Interviewer: What surface does this minibinder cover? Its target is the bacterial UPF0235 protein SAMN05421795_102169.

The target sequence is MSGMKKGALADLAQPGTRLEVRVTPKASRNAVTPPDETGTIRVQVTVMPEDGKANAAVTKLLAKALGVAPGRLRLIRGQTARDKLFEIE

The 85-residue starting binder is SEEEMIRRAIEKQADFLRELLRDIKEDYDDPEEFFRDARVVIDLVVLDYRIAKKGRVSEEEERRLRRRLLEVAKEVKRELERELQ

Structure prediction before any mutation:
């Protein structure tokens, strides 16, 4: 499954839903993996953490996977961490 | 120089945003909606920049960054407008 497919996670795109995300930076490709048994969505990004690009890259990929406009995703927690919490507005 | 390093850092962010937005625009058929969402992405790029700099970003430096990123968003918006003609 490619994390680049639009809307693959659309069933999770209910307003008010909070999404737990685990980010892997410096990956060989960008990808979004459906939630595991803990409910955590895994997001791989090719960007380096020190380059100051992680939140923007994750938000773009997550929005595409959910089939929502990026402006509907709010990063609530984990701005500097690999474990992030998003809320769909 | 410090000024040259800042200029290069800003351009790296601009290149990154351009690549992001060129990918994002493929999902839009309305350039104004695209541009509205691009501004949200800009806010995230600025947040990430401040985090990488450990908050050591002056108001002037942030203004320069935002101005450059806005130029990029307008550039990609024009690309979308042309594609939709």
């Amino acid at each position: 499954m490619s994390g680049m497919k639009k809307g693959a996670l659309a069933d999770l795109a209910q307003p008010g839903t909070r999404l737990e995300v685990r980010v892997t930076p410096k990956a060989s490709r960008n990808a979004v993996t459906p939630p595991d048994e803990t409910g955590t969505i895994r997001v791989q990004v090719t960007v380096m953490p020190e380059d100051g690009k992680a939140n923007a890259a994750v938000t773009k990929l997550l929005a595409k996977a959910l089939g929502v406009a990026p402006g509907r995703l709010r990063l609530i927690r984990g701005q500097t961490a690999r474990d992030k919490l998003f809320e769909i507005e | 120089s410090e000024e040259e390093m800042i200029r290069r850092a800003i351009e790296k962010q601009a290149d990154f945003l351009r690549e992001l937005l060129r990918d994002i625009k493929e999902d839009y058929d309305d350039p104004e909606e695209f541009f509205r969402d691009a501004r949200v992405v800009i806010d995230l790029v600025v947040l990430d920049y401040r985090i990488a700099k450990k908050g050591r970003v002056s108001e002037e430096e942030e203004r320069r960054l935002r101005r450059r990123l806005l130029e990029v968003a307008k550039e990609v918006k024009r690309e979308l407008e042309r594609e939709l003609q």

Designer: It covers a largely helical patch and neighbouring loops, where small residues lie among lysines. The binder's first and second helices make the contacts. All the structures and outcomes we discuss are inferred by computation, not measured.

Interviewer: What happens with D to W at position 23, in the binder's first helix?

Designer: The design ranks far lower than the start, which remains the incumbent, our best design so far. Binder D23 rests against target K60 and forms a salt bridge with it. With tryptophan, no reliable binding arrangement emerges. Losing the negative charge is a plausible cause, though added bulk could also matter.

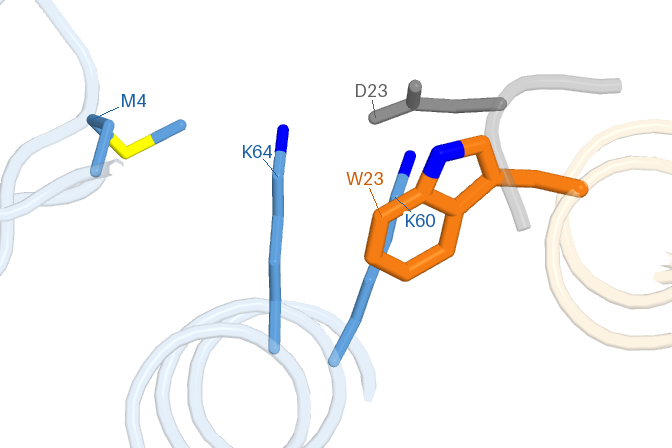
D to W at binder position 23, with the old side chain gray, the new one orange, and target M4, K60 and K64 blue. The close-ups each come from a single predicted structure, whose polar contacts are dashed; the text goes by what most predictions agree on, which may be fewer bonds.

Interviewer: And F to I at position 16, on the same helix?

Designer: Predicted affinity decreases sharply. Binder F16 lies against target K53 and A56, whereas the isoleucine design cannot be placed with confidence. A flat ring may cover the lysine's hydrocarbon stem and the small alanine in a way that a shorter, branched side chain cannot.

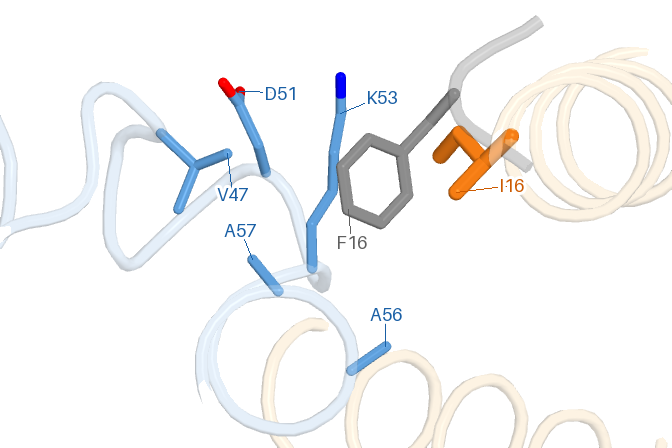
F to I at binder position 16, with target V47, D51, K53, A56 and A57.

Interviewer: What about Y to F at position 49, in the second helix?

Designer: The ranking is essentially unchanged, so the incumbent stays. Either ring only grazes target G52, which suggests that the tyrosine hydroxyl adds little to the interface.

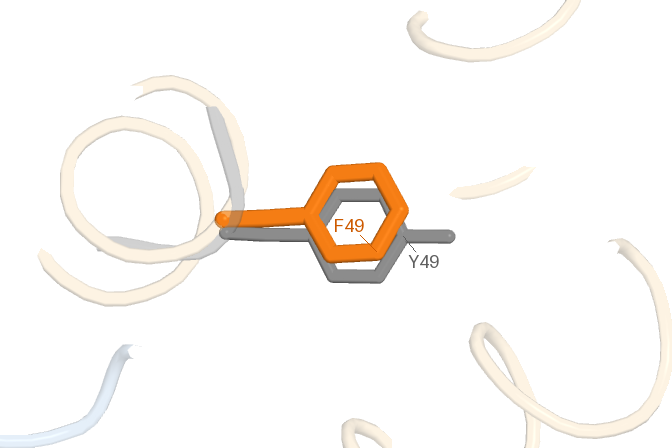
Y to F at binder position 49, with no target residue close enough to draw.

Interviewer: How does F to N at position 16 fare?

Designer: It ranks lower. Asparagine keeps the contact with target K53 but loses A56. Binder L20 also loses target A56, and binder Q13 gives up its hydrogen bond to the backbone of target G52. The small amide probably covers too little surface. Still, it does less harm than isoleucine, so hydrophobicity alone does not explain this position.

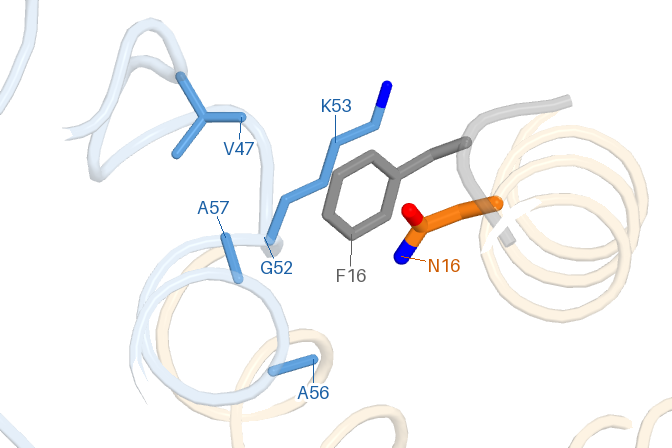
F to N at binder position 16, beside target V47, G52, K53, A56 and A57.

Interviewer: What does D to Y at position 48 do?

Designer: The modelled interface deteriorates severely. From the second helix, binder D48 nestles against target G52, K53 and N55. It hydrogen bonds to the backbone of target A54, N55 and A56, and to the N55 side chain. Tyrosine leaves the binder without a dependable placement. A compact carboxylate suits exposed backbone NH groups in a helix, and a large ring probably cannot take over that role.

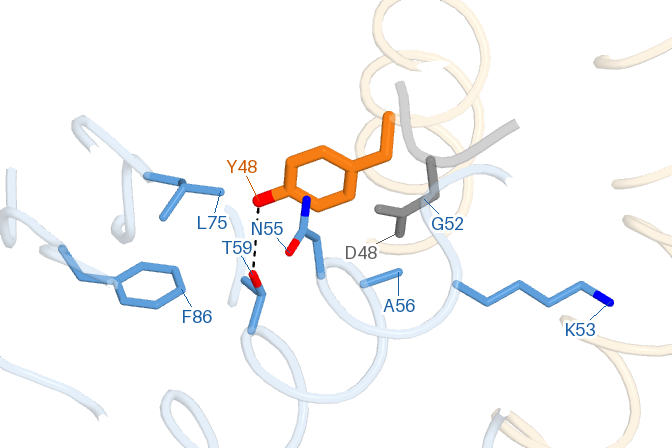
D to Y at binder position 48, with target G52, K53, N55, A56, T59, L75 and F86.

Interviewer: And D to M at position 23?

Designer: This mutation is expected to hurt greatly. The incumbent's salt bridge to target K60 is no longer possible, and the prediction settles on no convincing complex. Since flexible methionine fares like bulky tryptophan, the missing charge looks like the common cause.

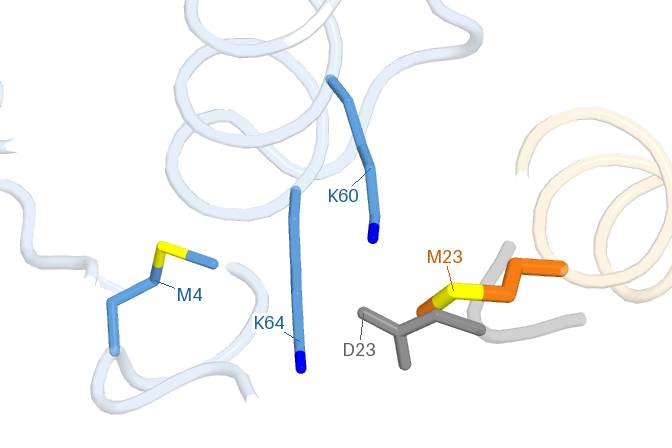
D to M at binder position 23, near target M4, K60 and K64.

Interviewer: Next door, what comes of I to Y at position 24?

Designer: Predicted affinity increases, and this design becomes the incumbent. Isoleucine contacts target K60, while tyrosine reaches both K60 and P70. Binder V41 also gains contact with target P70. Aromatic rings often sit well against proline, and that coverage may outweigh the losses: binder Q13's hydrogen bond to target G52, and the contacts of binder L20 and L44 with target A56.

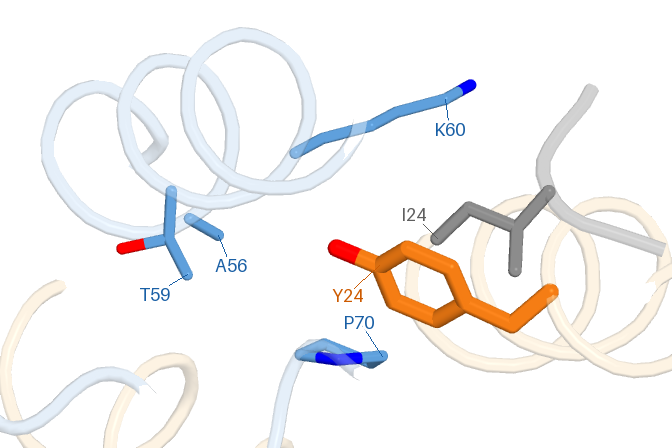
I to Y at binder position 24, with target A56, T59, K60 and P70.

Interviewer: With binder Y24 carried forward, what about F to E at position 16?

Designer: It ranks far lower. The ring's contacts with target K53 and A56 give way to an uncertain placement of the whole binder. Glutamate could in principle pair with that lysine, but charge appears to be no substitute for the ring.

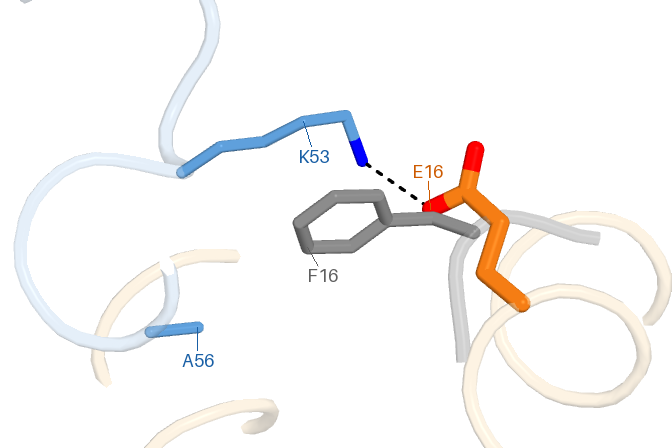
F to E at binder position 16, beside target K53 and A56.

Interviewer: How about D to E at position 48?

Designer: Predicted affinity decreases steeply. In the incumbent, binder D48 hydrogen bonds to target N55 and the backbone of N55 and A56. Glutamate keeps the charge, yet yields no trustworthy complex. Its extra methylene probably puts the carboxylate out of position, so reach seems to matter here.

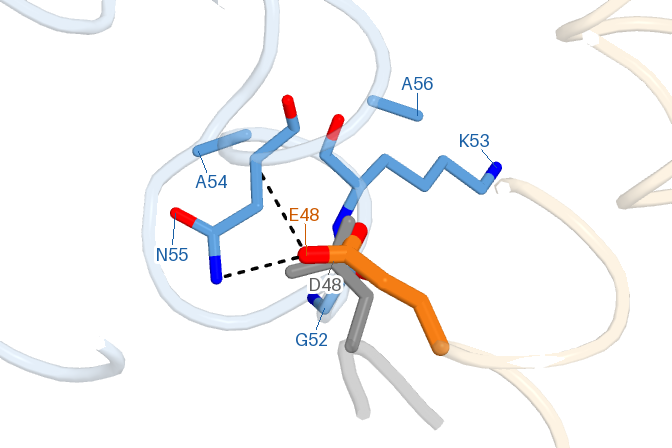
D to E at binder position 48, with target G52, K53, A54, N55 and A56.

Interviewer: And D to N at position 27, in the first helix?

Designer: The modelled interface deteriorates markedly. A salt bridge to target K6 becomes a hydrogen bond. Binder Q13 regains its bond to target G52, but binder V41 loses target P70. Because the two side chains are so similar in size, the charge is probably what counts beside this lysine.

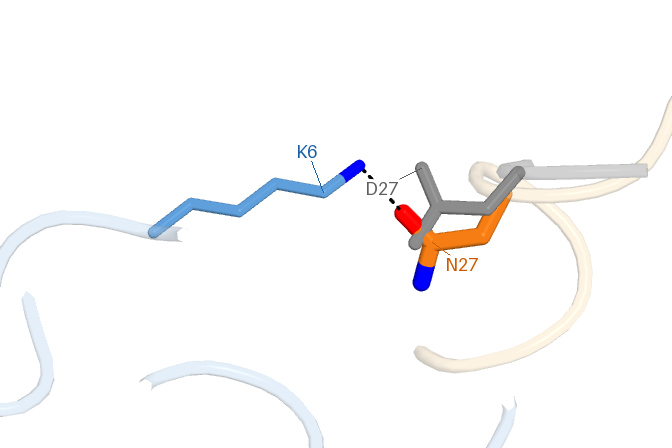
D to N at binder position 27, next to target K6.

Interviewer: What follows from V to F at position 41, in the second helix?

Designer: The design ranks far higher and becomes the incumbent. Valine touches only target P70, while phenylalanine spans T59, K60 and P70. Elsewhere, binder F16 gains target V47, binder L20 recovers target A56, and binder D37 trades target G71 for P70. The ring seems to fill space that valine leaves open. Binder D27 loses its salt bridge to target K6, so that pairing appears dispensable in this design.

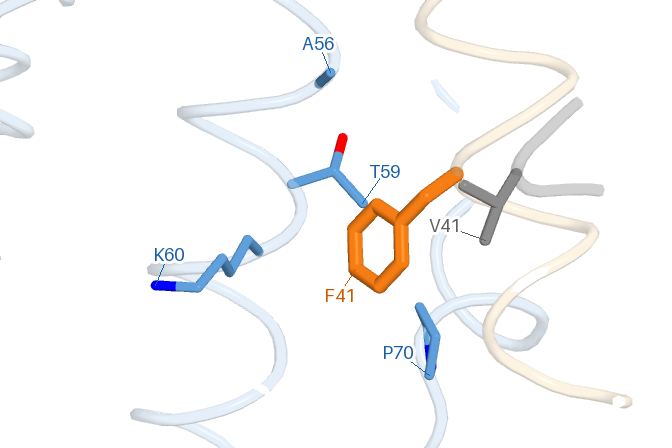
V to F at binder position 41, with target A56, T59, K60 and P70.

Interviewer: With binder Y24 and F41 in place, what does M to R at position 5 do?

Designer: Predicted affinity holds about level, and the mutation is not kept. Neither side chain makes a lasting target contact from this early part of the first helix, which probably explains the indifference.

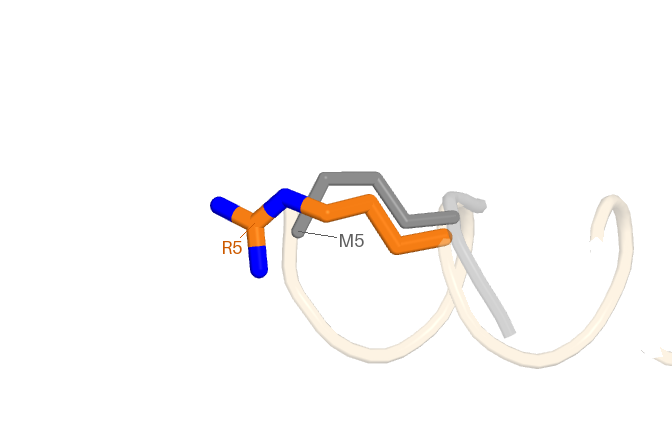
M to R at binder position 5, with no target residue near enough to show.

Interviewer: And F to D at position 16?

Designer: It is expected to hurt badly. Aspartate forms a salt bridge with target K53, but gives up the ring's packing against V47, K53 and A56. Binder L20 also loses target A56, and binder F41 loses target T59. The new charge pair apparently cannot repay that lost packing.

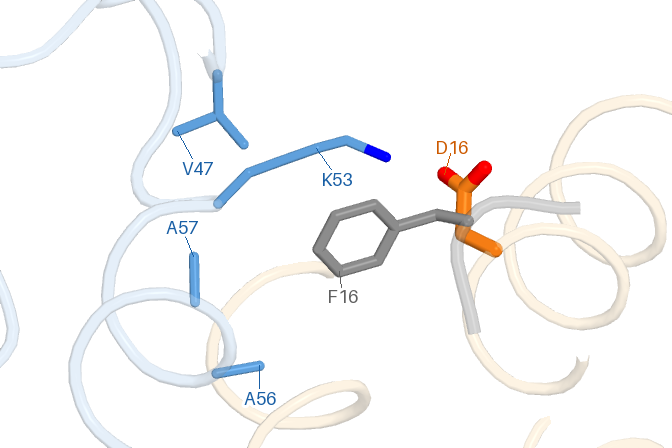
F to D at binder position 16, with target V47, K53, A56 and A57.

Interviewer: What about A to T at position 52, in the second helix?

Designer: It ranks about the same, leaving the incumbent in place. Alanine brushes target E50 and G52, and threonine adds only a glancing contact with D51. This position seems too peripheral for that small addition to count.

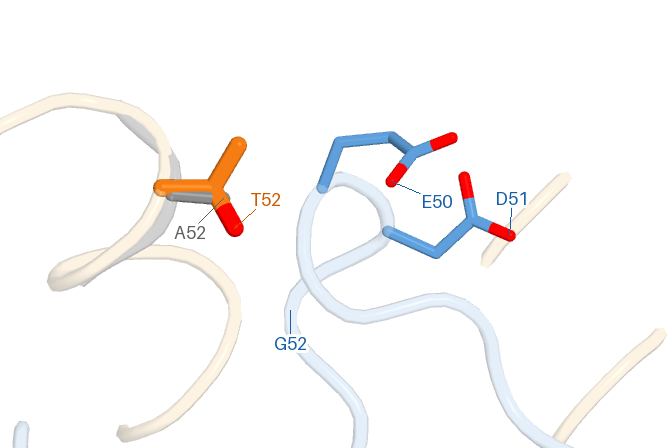
A to T at binder position 52, near target E50, D51 and G52.

Interviewer: How does F to L at position 16 turn out?

Designer: The design ranks far lower. Leucine holds no persistent contact with the target, where phenylalanine covers V47, K53 and A56. Together with the isoleucine result, this suggests that the site favors the ring's shape and reach.

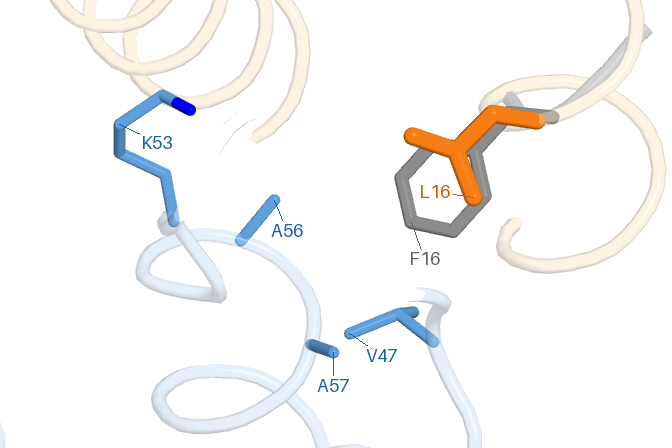
F to L at binder position 16, beside target V47, K53, A56 and A57.

Interviewer: And Y to L at position 24?

Designer: The modelled interface improves, making this the incumbent. Tyrosine lies against target K60 and P70, whereas leucine only skims K60, so the contacts do not explain the gain. One possibility is that tyrosine is useful beside the small binder V41, but a smaller residue fits better once binder F41 covers the same patch.

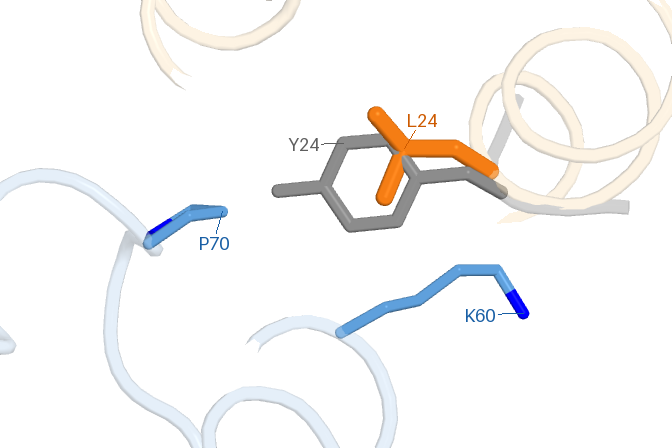
Y to L at binder position 24, with target K60 and P70.

Interviewer: Building on binder L24 and F41, what happens with D to I at position 37?

Designer: Predicted affinity decreases. Both side chains meet target P70 from the second helix. Binder F41 gains target A56, while binder V40 loses target P70. The branched side chain may disturb packing around the proline, though these contacts do not settle the cause.

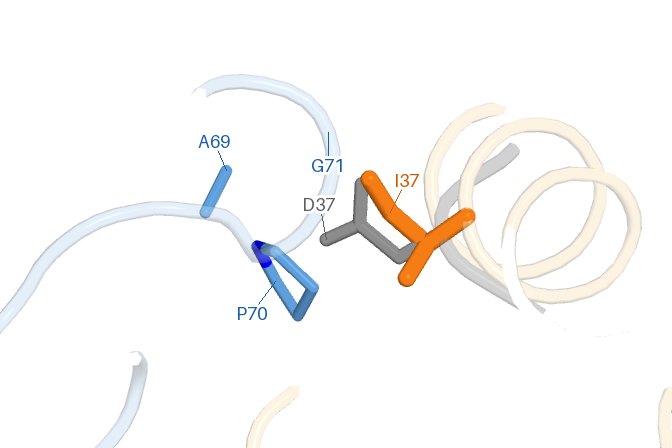
D to I at binder position 37, near target A69, P70 and G71.

Interviewer: What about F to I at position 41?

Designer: It ranks far lower. Isoleucine keeps target P70 but loses T59 and K60. Binder F16 also loses target A56 and binder V40 loses target P70, although binder D27 regains contact with target K6. Like valine, isoleucine seems too short to span this patch.

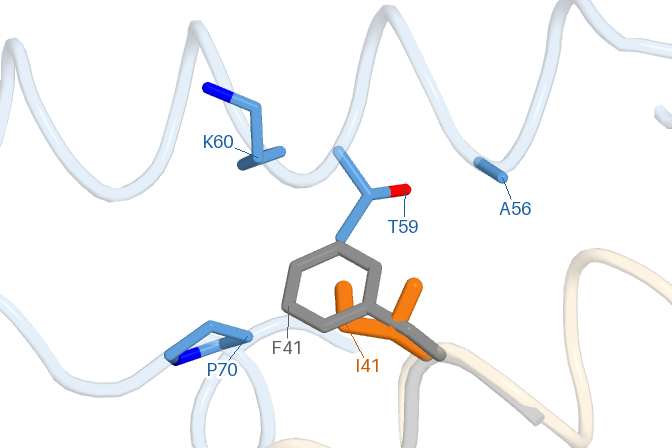
F to I at binder position 41, with target A56, T59, K60 and P70.

Interviewer: Which design is best overall?

Designer: The one carrying I to L at position 24, reached by way of tyrosine, and V to F at position 41. It ranks far higher than the start, and its interface is predicted with confidence.

Its sequence is SEEEMIRRAIEKQADFLRELLRDLKEDYDDPEEFFRDARVFIDLVVLDYRIAKKGRVSEEEERRLRRRLLEVAKEVKRELERELQ

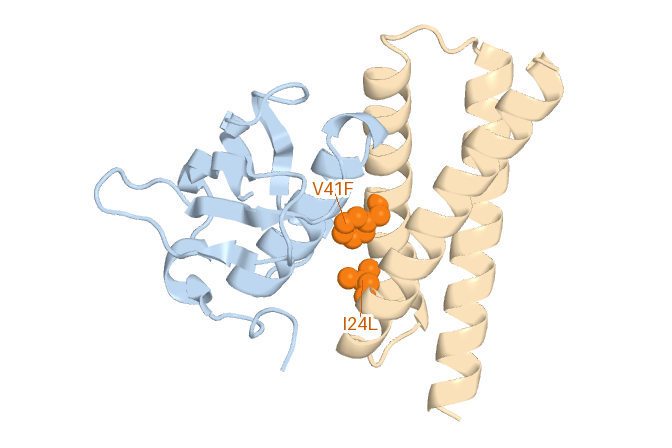
The whole final complex, with the target pale blue, the binder pale orange, and side chains that differ from the start as orange spheres.

Interviewer: So what does this target want from a binder?

Designer: The predictions favor two aromatic rings and two short acidic side chains. Binder F16 covers target V47, K53 and A56, and binder F41 spans target T59, K60 and P70. Binder D23 pairs with target K60, while binder D48 hydrogen bonds to target N55 and the backbone of N55 and A56. Binder L20, V40, L44 and I51 supply the surrounding hydrophobic contacts, though no mutation tests them.

On the binder, leucine is favored over tyrosine at position 24 once F41 is present. Aspartate is favored over isoleucine at 37, and over asparagine at 27, at least alongside V41. The mutations at 5, 49 and 52 make little difference. The predictions argue against aliphatic, polar or acidic replacements at 16, small branched side chains at 41, uncharged hydrophobic ones at 23, and longer or bulkier ones at 48, even when the charge is preserved.